# Designing a minibinder against a Rhodobacterales YHS domain-containing protein

A tryptophan is the most distinctive feature of this site: a large, flat side chain on a loop, with a serine and an aspartate just after it. A binder here has to cover a broad aromatic surface and also satisfy the polar and charged groups at its edge. The target is a YHS domain-containing protein from Rhodobacterales, and the sequence shown may be one domain of it. The binder is a 66-residue minibinder made of three helices. All structures and effects described here are computed by a structural model; they are plausible, but no experiment has tested them.

Target sequence: MKHLILGAVCALAMAFGSTTVQAADDYTDHVVNSTSRGLAMDGFDPVAYFVEGKPAKGNQAFRADHKGRTWLFASTKNRNTFLAAPDSYAPQNNGWCAWAVAHGYAAEVDFIDGWFIAEDKLYVTWSADVKERFLKDKDALLAQSQANWDNVHAGLQDGSVKFVAHSQRPNLGFIHPQQLPES

Starting design: MREFYAYPEIIWMMMMANNPIAREKLKEELEEFKEYVEEESPELSEEAKEIAEKMIEAAEEYLEQN

Structure prediction before any mutation:
């Protein structure tokens, strides 16, 4: 009788089949700004921006599923706050750069220095400099990002819109002030 | 302020997006950047002027090829 042979075969087959195929195709539609493994906001806690006024990394112990992605929180309290009203705390544009969406494309964001709250909603942008440019014309650009979101979302879903990654910044010797060492 | 440095980042993003909608917006952003640089030239450091010249050249070359 031997359950050992059957168990070993099943485990090996599941291990080979699962790890090879699923990892290659995860999150290809890009409708939510997430890591390749489906972690929304690179693990930053969306509630912390509202209740603490600053970014905070979430903890694996405190998580929720929302929009097909994993969201992490800095505390059980923040997770419960989010679950009671997810749309009140989740970033607008599914976490894509508000500047980019206002101009018809999508881009990664700086969750530490590129965030702001307007009209009781969280927005994120590519960088502190882009945030400052956005806020200089805030009302018009907010309206434009809201008007454009459905088209950008559909394009992310069908692949006609590709997002711009921070890794695509040039390595050309342009020195951004935020990247310079302290003088 | 930081207003100058947002232009090179935005222009770069729009080039990397590399699609017709972003390309049309890039034309507008590039013209605004040129005007900003001309108006602010007395206040810009030599480093900022050099960055502006290279970004404008790169963006114009990209637009000619696309």
């Amino acid at each position: 009788m031997k359950h050992l042979i059957l168990g070993a075969v099943c485990a090996l087959a599941m291990a080979f089949g699962s790890t090879t195929v699923q990892a290659a195709d995860d999150y290809t539609d890009h409708v939510v700004n997430s890591t390749s493994r489906g972690l929304a906001m690179d693990g930053f806690d969306p509630v912390a921006y509202f209740v603490e006024g600053k970014p905070a990394k979430g903890n694996q112990a405190f998580r929720a599923d929302h929009k097909g992605r994993t969201w992490l929180f800095a505390s059980t309290k923040n997770r419960n706050t989010f679950l009671a009203a997810p749309d009140s705390y989740a970033p607008q544009n599914n976490g894509w750069c508000a500047w980019a969406v206002a101009h018809g494309y999508a881009a990664e964001v700086d969750f530490i220095d590129g965030w702001f709250i307007a009209e009781d909603k969280l927005y994120v942008t590519w960088s502190a400099d882009v945030k400052e440019r956005f806020l200089k014309d805030k009302d018009a650009l907010l309206a434009q990002s809201q008007a454009n979101w459905d088209n950008v979302h559909a394009g992310l879903q069908d692949g006609s819109v590709k997002f711009v990654a921070h890794s695509q910044r040039p390595n050309l010797g342009f020195i951004h002030p935020q990247q310079l060492p302290e003088s | 302020m930081r207003e100058f440095y947002a232009y090179p980042e935005i222009i770069w993003m729009m080039m990397m997006a590399n699609n017709p909608i972003a390309r049309e917006k890039l034309k507008e952003e590039l013209e605004e950047f040129k005007e900003y640089v001309e108006e602010e030239s007395p206040e810009l450091s030599e480093e900022a002027k050099e960055i502006a010249e290279k970004m404008i050249e790169a963006a114009e070359e990209y637009l000619e090829q696309n």

The tryptophan is W126, followed by S127 and D129. Around it lie the target's Y105, H103 and G104, a basic pair, R133 and K136, and a loop running from Q168 to I175. Helix 1 of the binder does most of the work. Its E9 bonds to W126 and S127 and pairs with R169, M13 and M14 cover Y105, and W12 lies against R169 and P170. From helix 2, E29 and E32 form salt bridges with R133. Helix 3 touches only F174.

## 1. E9→Q + E24→K

E9, on helix 1, hydrogen-bonds to W126 and S127 and forms a salt bridge with R169, but its negative charge also sits close to D129. E24, on helix 2, has no steady contact with the target. With both mutations the design is expected to be a much stronger binder, and it becomes the running best. Q9 still lies against W126 and now hydrogen-bonds to S127 and D129, while K24 remains without a steady contact. A likely reason is that the neutral amide ends the repulsion with D129, at the price of the R169 salt bridge. The share due to E24→K is unknown.

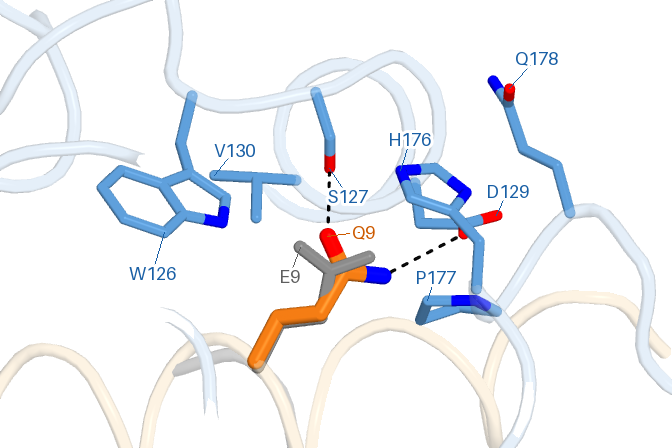
E9→Q in close-up, with the old side chain gray, the new one orange and the target's W126, S127, D129, V130, H176, P177 and Q178 blue. Throughout, dashed lines are the polar contacts of just the one model drawn; the text counts only contacts that most of the models share.

## 2. Q9→M + E32→G + I51→M

In the running best, Q9 covers W126 and bonds to S127 and D129. E32, on helix 2, holds a salt bridge with R133, and I51, on helix 3, rests on F174. The three mutations together are expected to hurt badly, and the running best stays as it was. M9 turns to R169, P170 and L172, G32 touches nothing steadily, M51 moves to I175, and the whole pose shifts. Methionine cannot replace the amide's hydrogen bonds, nor glycine the charge facing R133, so either loss may contribute.

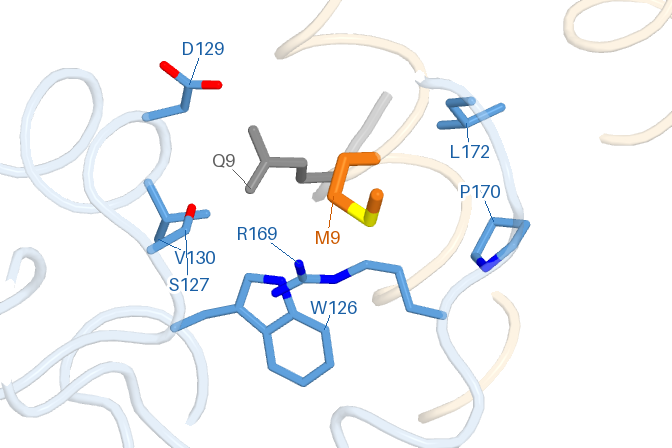
Q9→M in close-up, with the target's W126, S127, D129, V130, R169, P170 and L172.

## 3. Q9→R + M13→E

Q9 is again the residue on W126, S127 and D129. One helical turn further on, M13 fills a pocket lined by Y105, W126 and V130. Computed binding goes down sharply with this pair, and neither mutation is kept. The model no longer settles on a reliable placement, so there are no new contacts to interpret. One plausible factor is the charge that E13 would bring to a largely aromatic and greasy patch, but the two mutations cannot be separated.

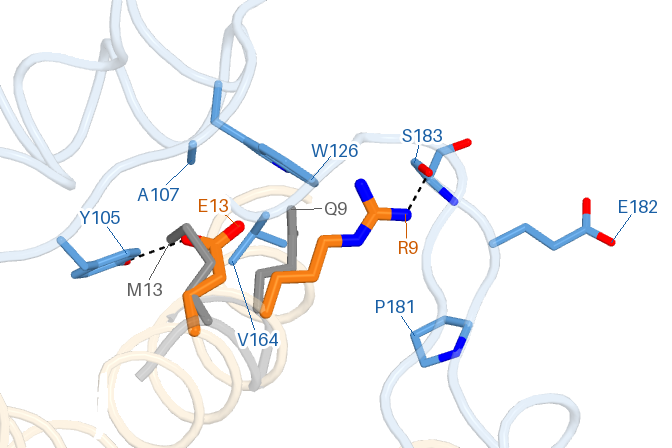
Q9→R and M13→E in close-up, with the target's Y105, A107, W126, V164, P181, E182 and S183.

## 4. E3→Q + E47→Q + K54→P

E3, near the start of helix 1, forms a salt bridge with K136. On helix 3, E47 has no steady contact and K54 only brushes L172. The predicted effect of the three mutations is close to nil, and the running best is retained. Q3 keeps K136 through a hydrogen bond, Q47 grazes L180, P181 and S183, and P54 touches nothing steadily. The salt bridge at this edge may matter little as long as a polar partner remains.

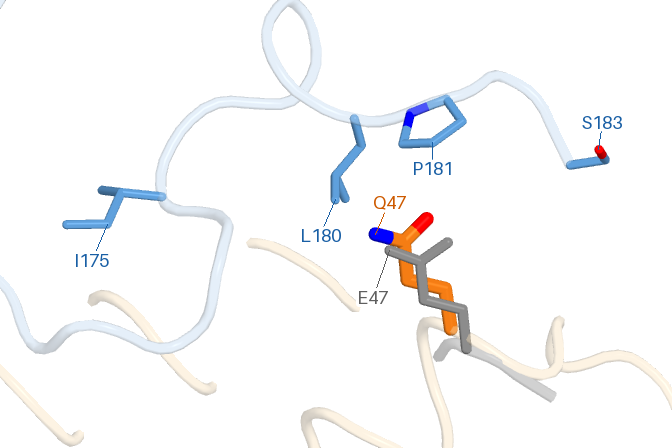
E47→Q in close-up, with the target's I175, L180, P181 and S183.

## 5. A6→G + M13→F

A6, on helix 1, sits against D129, and M13 again occupies the pocket of Y105, W126 and V130. The double mutant is expected to be a far weaker binder, so the running best does not change. Once more the model gives no dependable pose, and the contacts cannot explain the drop. Phenylalanine is bulkier and stiffer than methionine and may not fit the space, though A6→G could equally be at fault.

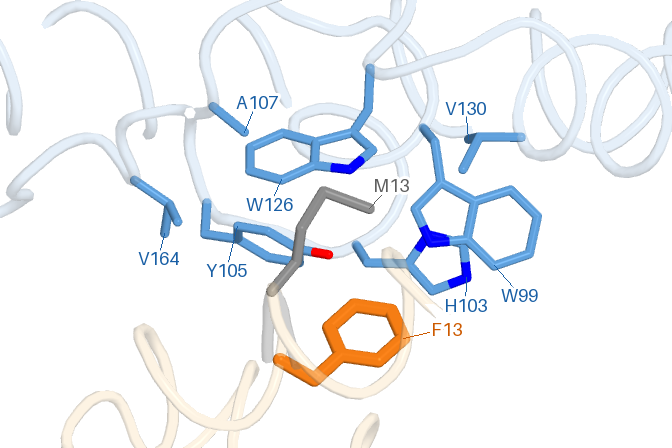
M13→F laid onto the earlier design's pose, with the target's W99, H103, Y105, A107, W126, V130 and V164.

## 6. R2→S + Q9→E + M14→L

R2, in the loop before helix 1, pairs with D129 and lies on E132. Q9 bonds to S127 and D129, and M14 covers H103 and Y105. Predicted affinity decreases by a large margin, and all three mutations are dropped. S2 has no steady contact, L14 keeps H103 but loses Y105, and E9 regains W126 and R169 while sitting near D129 again. The returning like charge is a probable contributor, in line with step 1, though the other two mutations also cost contacts.

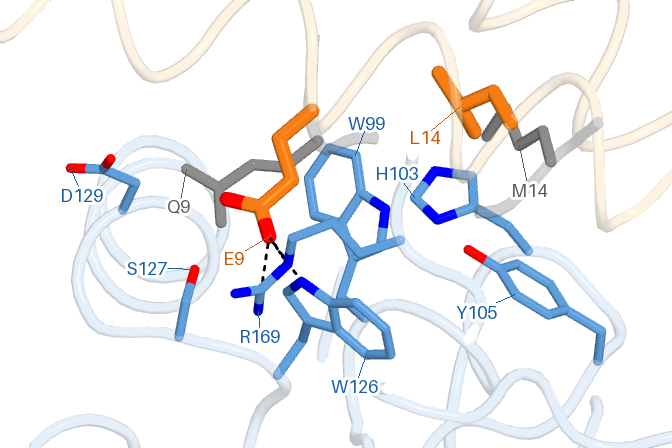
Q9→E and M14→L in close-up, with the target's W99, H103, Y105, W126, S127, D129 and R169.

## 7. Y5→K + M13→H + K25→L

Y5, on helix 1, rests on D129; M13 fills its usual pocket; K25, on helix 2, lies on H103. This combination is expected to hurt greatly, and the running best stands. Yet K5 gains salt bridges with D129 and E182, H13 hydrogen-bonds to Y105 and W126, and L25 keeps H103. Losses appear elsewhere: M13's contact with V130, W12's with R169 and I51's with F174. These changes do not clearly explain so large a drop.

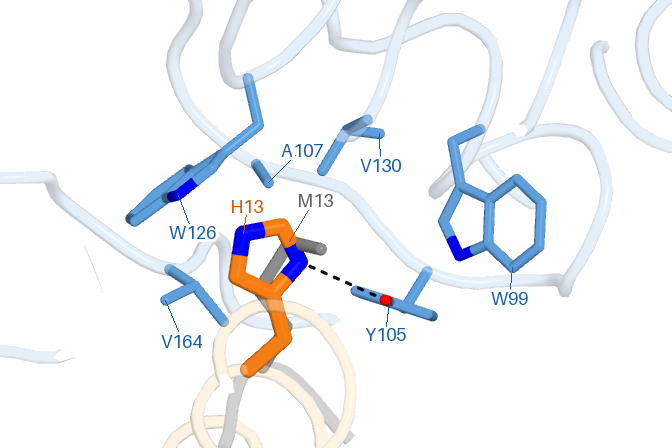
M13→H in close-up, with the target's W99, Y105, A107, W126, V130 and V164.

## 8. R2→S + M13→Q + S41→Y

R2 makes its salt bridge with D129, M13 covers Y105, W126 and V130, and S41, on helix 2, touches nothing steadily. Together the mutations are expected to help, and the new design takes over as the running best. S2 barely reaches D129 and E132, and Y41 has no steady contact. Q13 stays on Y105 and W126 and adds a hydrogen bond to Y105, while I10 picks up V130. An uncharged polar side chain probably suits the tyrosine here, but the gain belongs to the set.

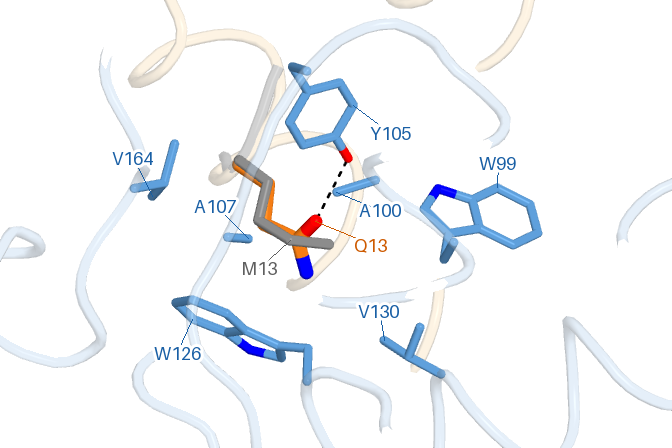
M13→Q in close-up, with the target's W99, A100, Y105, A107, W126, V130 and V164.

## 9. Y7→D + M15→Q

Y7, on helix 1, lies across R133. M15, on the same helix, has no steady contact. Computed binding goes down heavily, and the pair is not carried forward. The model finds no trustworthy pose, so the cause stays open. Aspartate has the charge to attract R133 but lacks tyrosine's broad ring, and that lost surface may matter more.

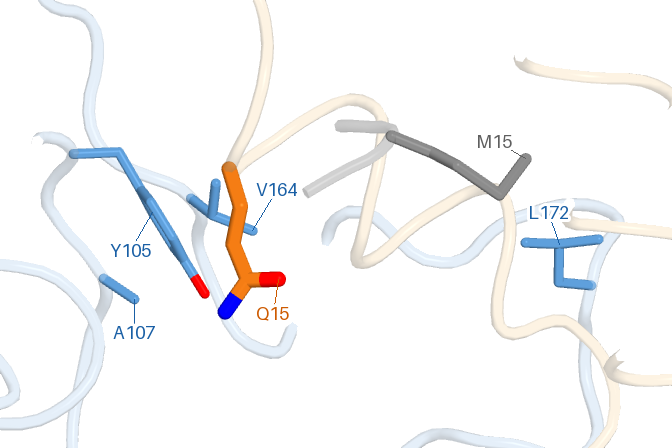
M15→Q laid onto the earlier design's pose, with the target's Y105, A107, V164 and L172.

## 10. A22→M + A58→V

A22, on helix 2, just grazes Y105, and A58, on helix 3, is away from the target. The predicted effect is negative, and the running best remains. M22 now lies firmly on Y105, but A17 loses that same tyrosine and the pose shifts. The larger side chain may be pushing the helices out of place. V58 still makes no steady contact.

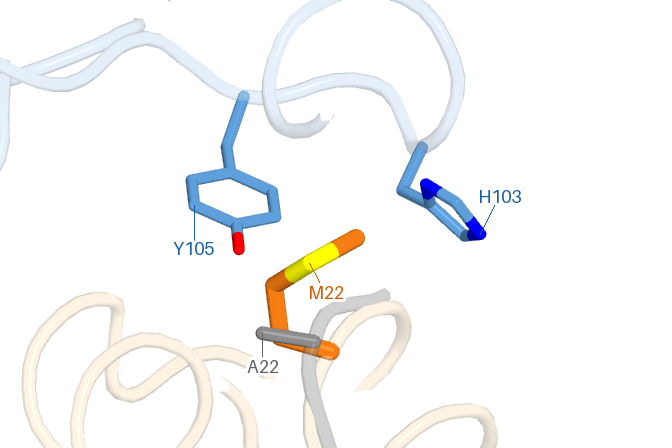
A22→M, with the old binder laid onto the new pose and the target's H103 and Y105.

## 11. M16→V + A17→I

These neighbors sit late in helix 1, M16 on V164 and A17 on Y105. Predicted affinity is essentially unchanged, so the running best is kept without them. V16 covers V164 and Q168, and I17 reaches both Y105 and V164. In exchange, M14 and K25 both let go of H103. The gains and losses may simply cancel.

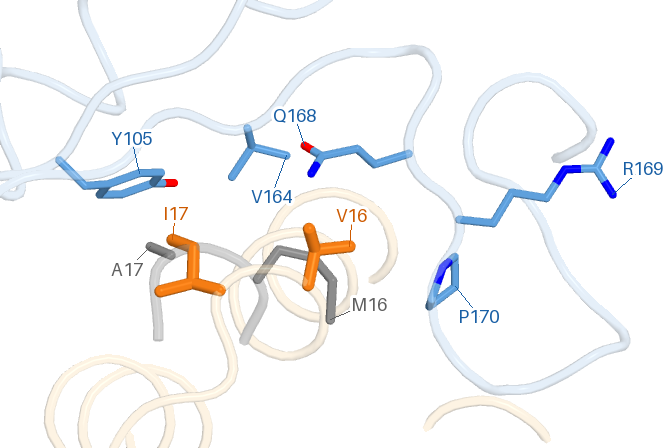
M16→V and A17→I in close-up, with the target's Y105, V164, Q168, R169 and P170.

## 12. M16→V + A22→M + A58→V

M16 rests on V164, A22 grazes Y105, and A58 is free of the target. The triple mutant is expected to be a weaker binder and is set aside. V16 again covers V164 and Q168, and M22 again takes Y105 while A17 loses it. Steps 10 and 12 share A22→M and A58→V, so the added bulk at position 22 is a reasonable suspect, though never tested alone.

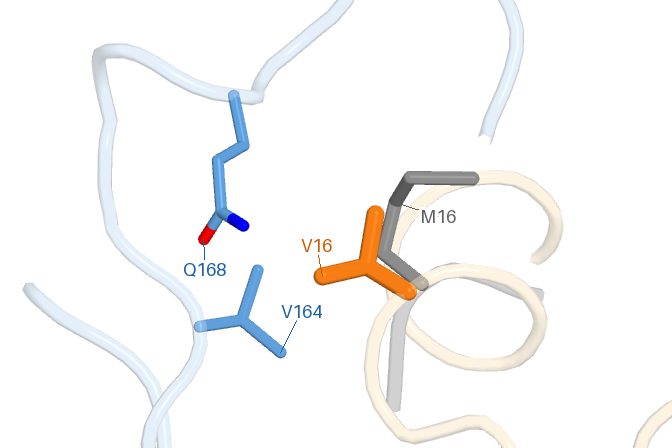
M16→V in close-up, with the target's V164 and Q168.

## 13. S2→H + K54→F

S2 barely reaches D129 and E132, and K54, on helix 3, lies on F174. Computed binding stays level, and neither mutation is adopted. H2 touches the same two acidic residues just as lightly, and F54 trades F174 for L172. Both positions are at the rim, where one weak contact seems to replace another.

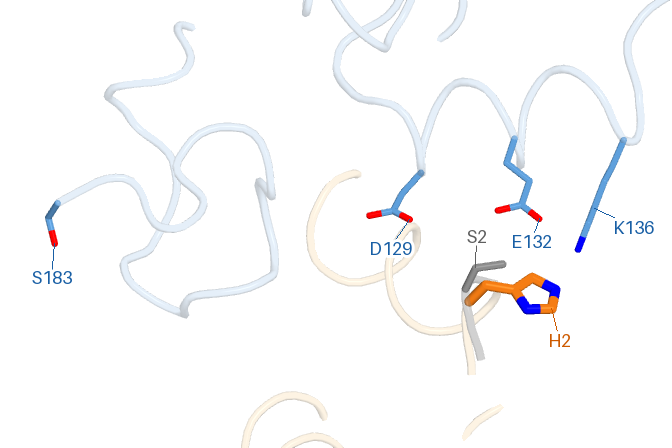
S2→H in close-up, with the target's D129, E132, K136 and S183.

## 14. Q9→I + I21→N + A22→V

Q9 now hydrogen-bonds to W126, S127 and D129 and lies on W126 and P177. At the start of helix 2, I21 brushes H103 and G104, and A22 grazes Y105. The set is expected to hurt, and the running best holds. I9 keeps only W126, N21 has no steady contact, V22 lies on Y105, and the pose shifts. Isoleucine has no polar group to replace the lost hydrogen bonds, a likely part of the cost.

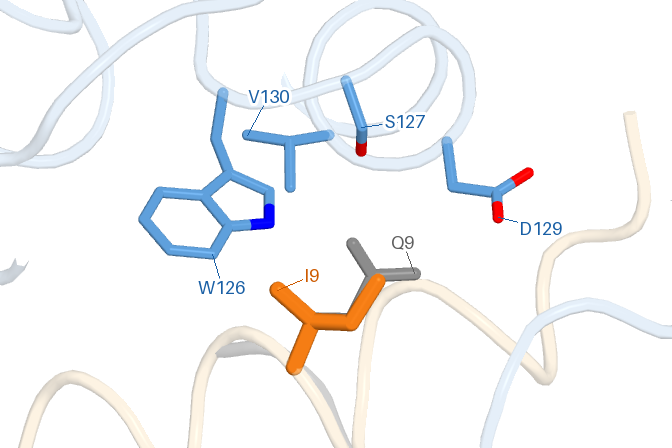
Q9→I, with the old binder laid onto the new pose and the target's W126, S127, D129 and V130.

## 15. M16→V + N18→G + I21→E

M16 lies on V164, N18 sits in the loop between helices 1 and 2 without a steady contact, and I21 brushes H103 and G104. The predicted effect is positive, and this design becomes the running best. V16 covers V164 and Q168, E21 settles on G104, and the side chain of N19 hydrogen-bonds to the backbone of G104. That new polar contact may help, but the three mutations are not separated.

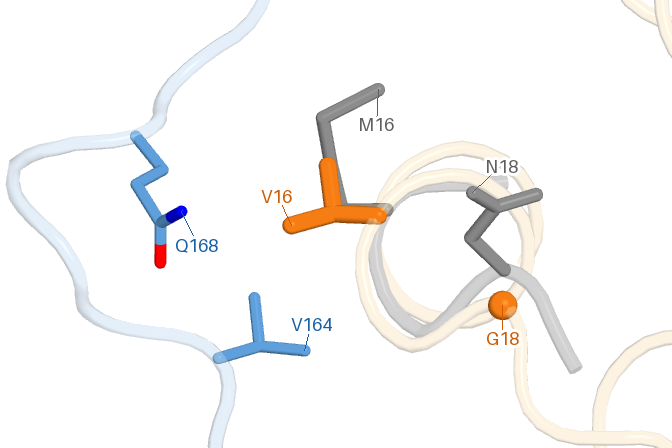
M16→V and N18→G in close-up, with the target's V164 and Q168.

## The overall best design

The design from step 15 is the overall best, and it is expected to be a much stronger binder than the start. It carries R2→S, E9→Q, M13→Q, M16→V, N18→G, I21→E, E24→K and S41→Y.

Final design: MSEFYAYPQIIWQMMVAGNPEARKKLKEELEEFKEYVEEEYPELSEEAKEIAEKMIEAAEEYLEQN

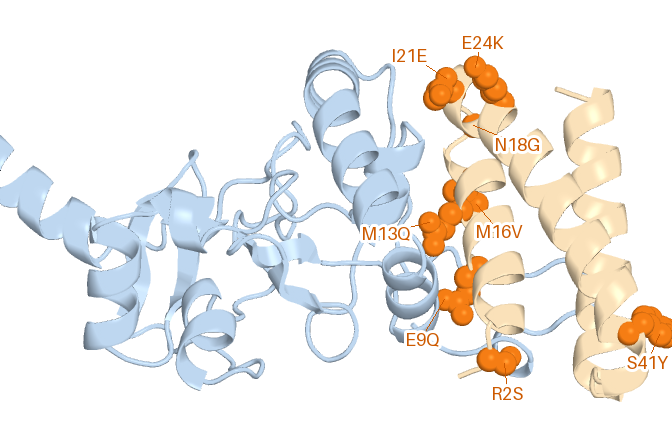
The whole final complex, with the target pale blue, the binder pale orange and the side chains that differ from the start shown as orange spheres.

## What this target wants from a binder

The predictions favor a first helix that lies along W126 and Y105 with neutral polar side chains at two positions. At position 9, glutamine can cover W126 and bond to S127 and D129; glutamate, methionine, arginine and isoleucine all appear in weaker designs, always with other mutations. At position 13, glutamine suits Y105 and W126, whereas glutamate, phenylalanine and histidine all occur in sets that do much worse.

Around this core, W12 covers Q168, R169 and P170, and Y7 and I10 lie on R133. A compact valine at position 16 fits V164 and Q168, and is at least tolerated. On helix 2, E29 and E32 supply negative charge for R133, and a small residue at position 22 seems the safer choice beside Y105, since both larger ones tried come with losses. The turn near G104 accepts polar residues, with N19 and E21 both in contact there.

The rim is more forgiving: positions 2, 3 and 54 each accept changes with little predicted effect. The main things to avoid are negative charge beside D129, a purely greasy side chain at position 9, and charge or a bulky ring at position 13. Most of these mutations were tried in groups, so each lesson is a lead to test singly.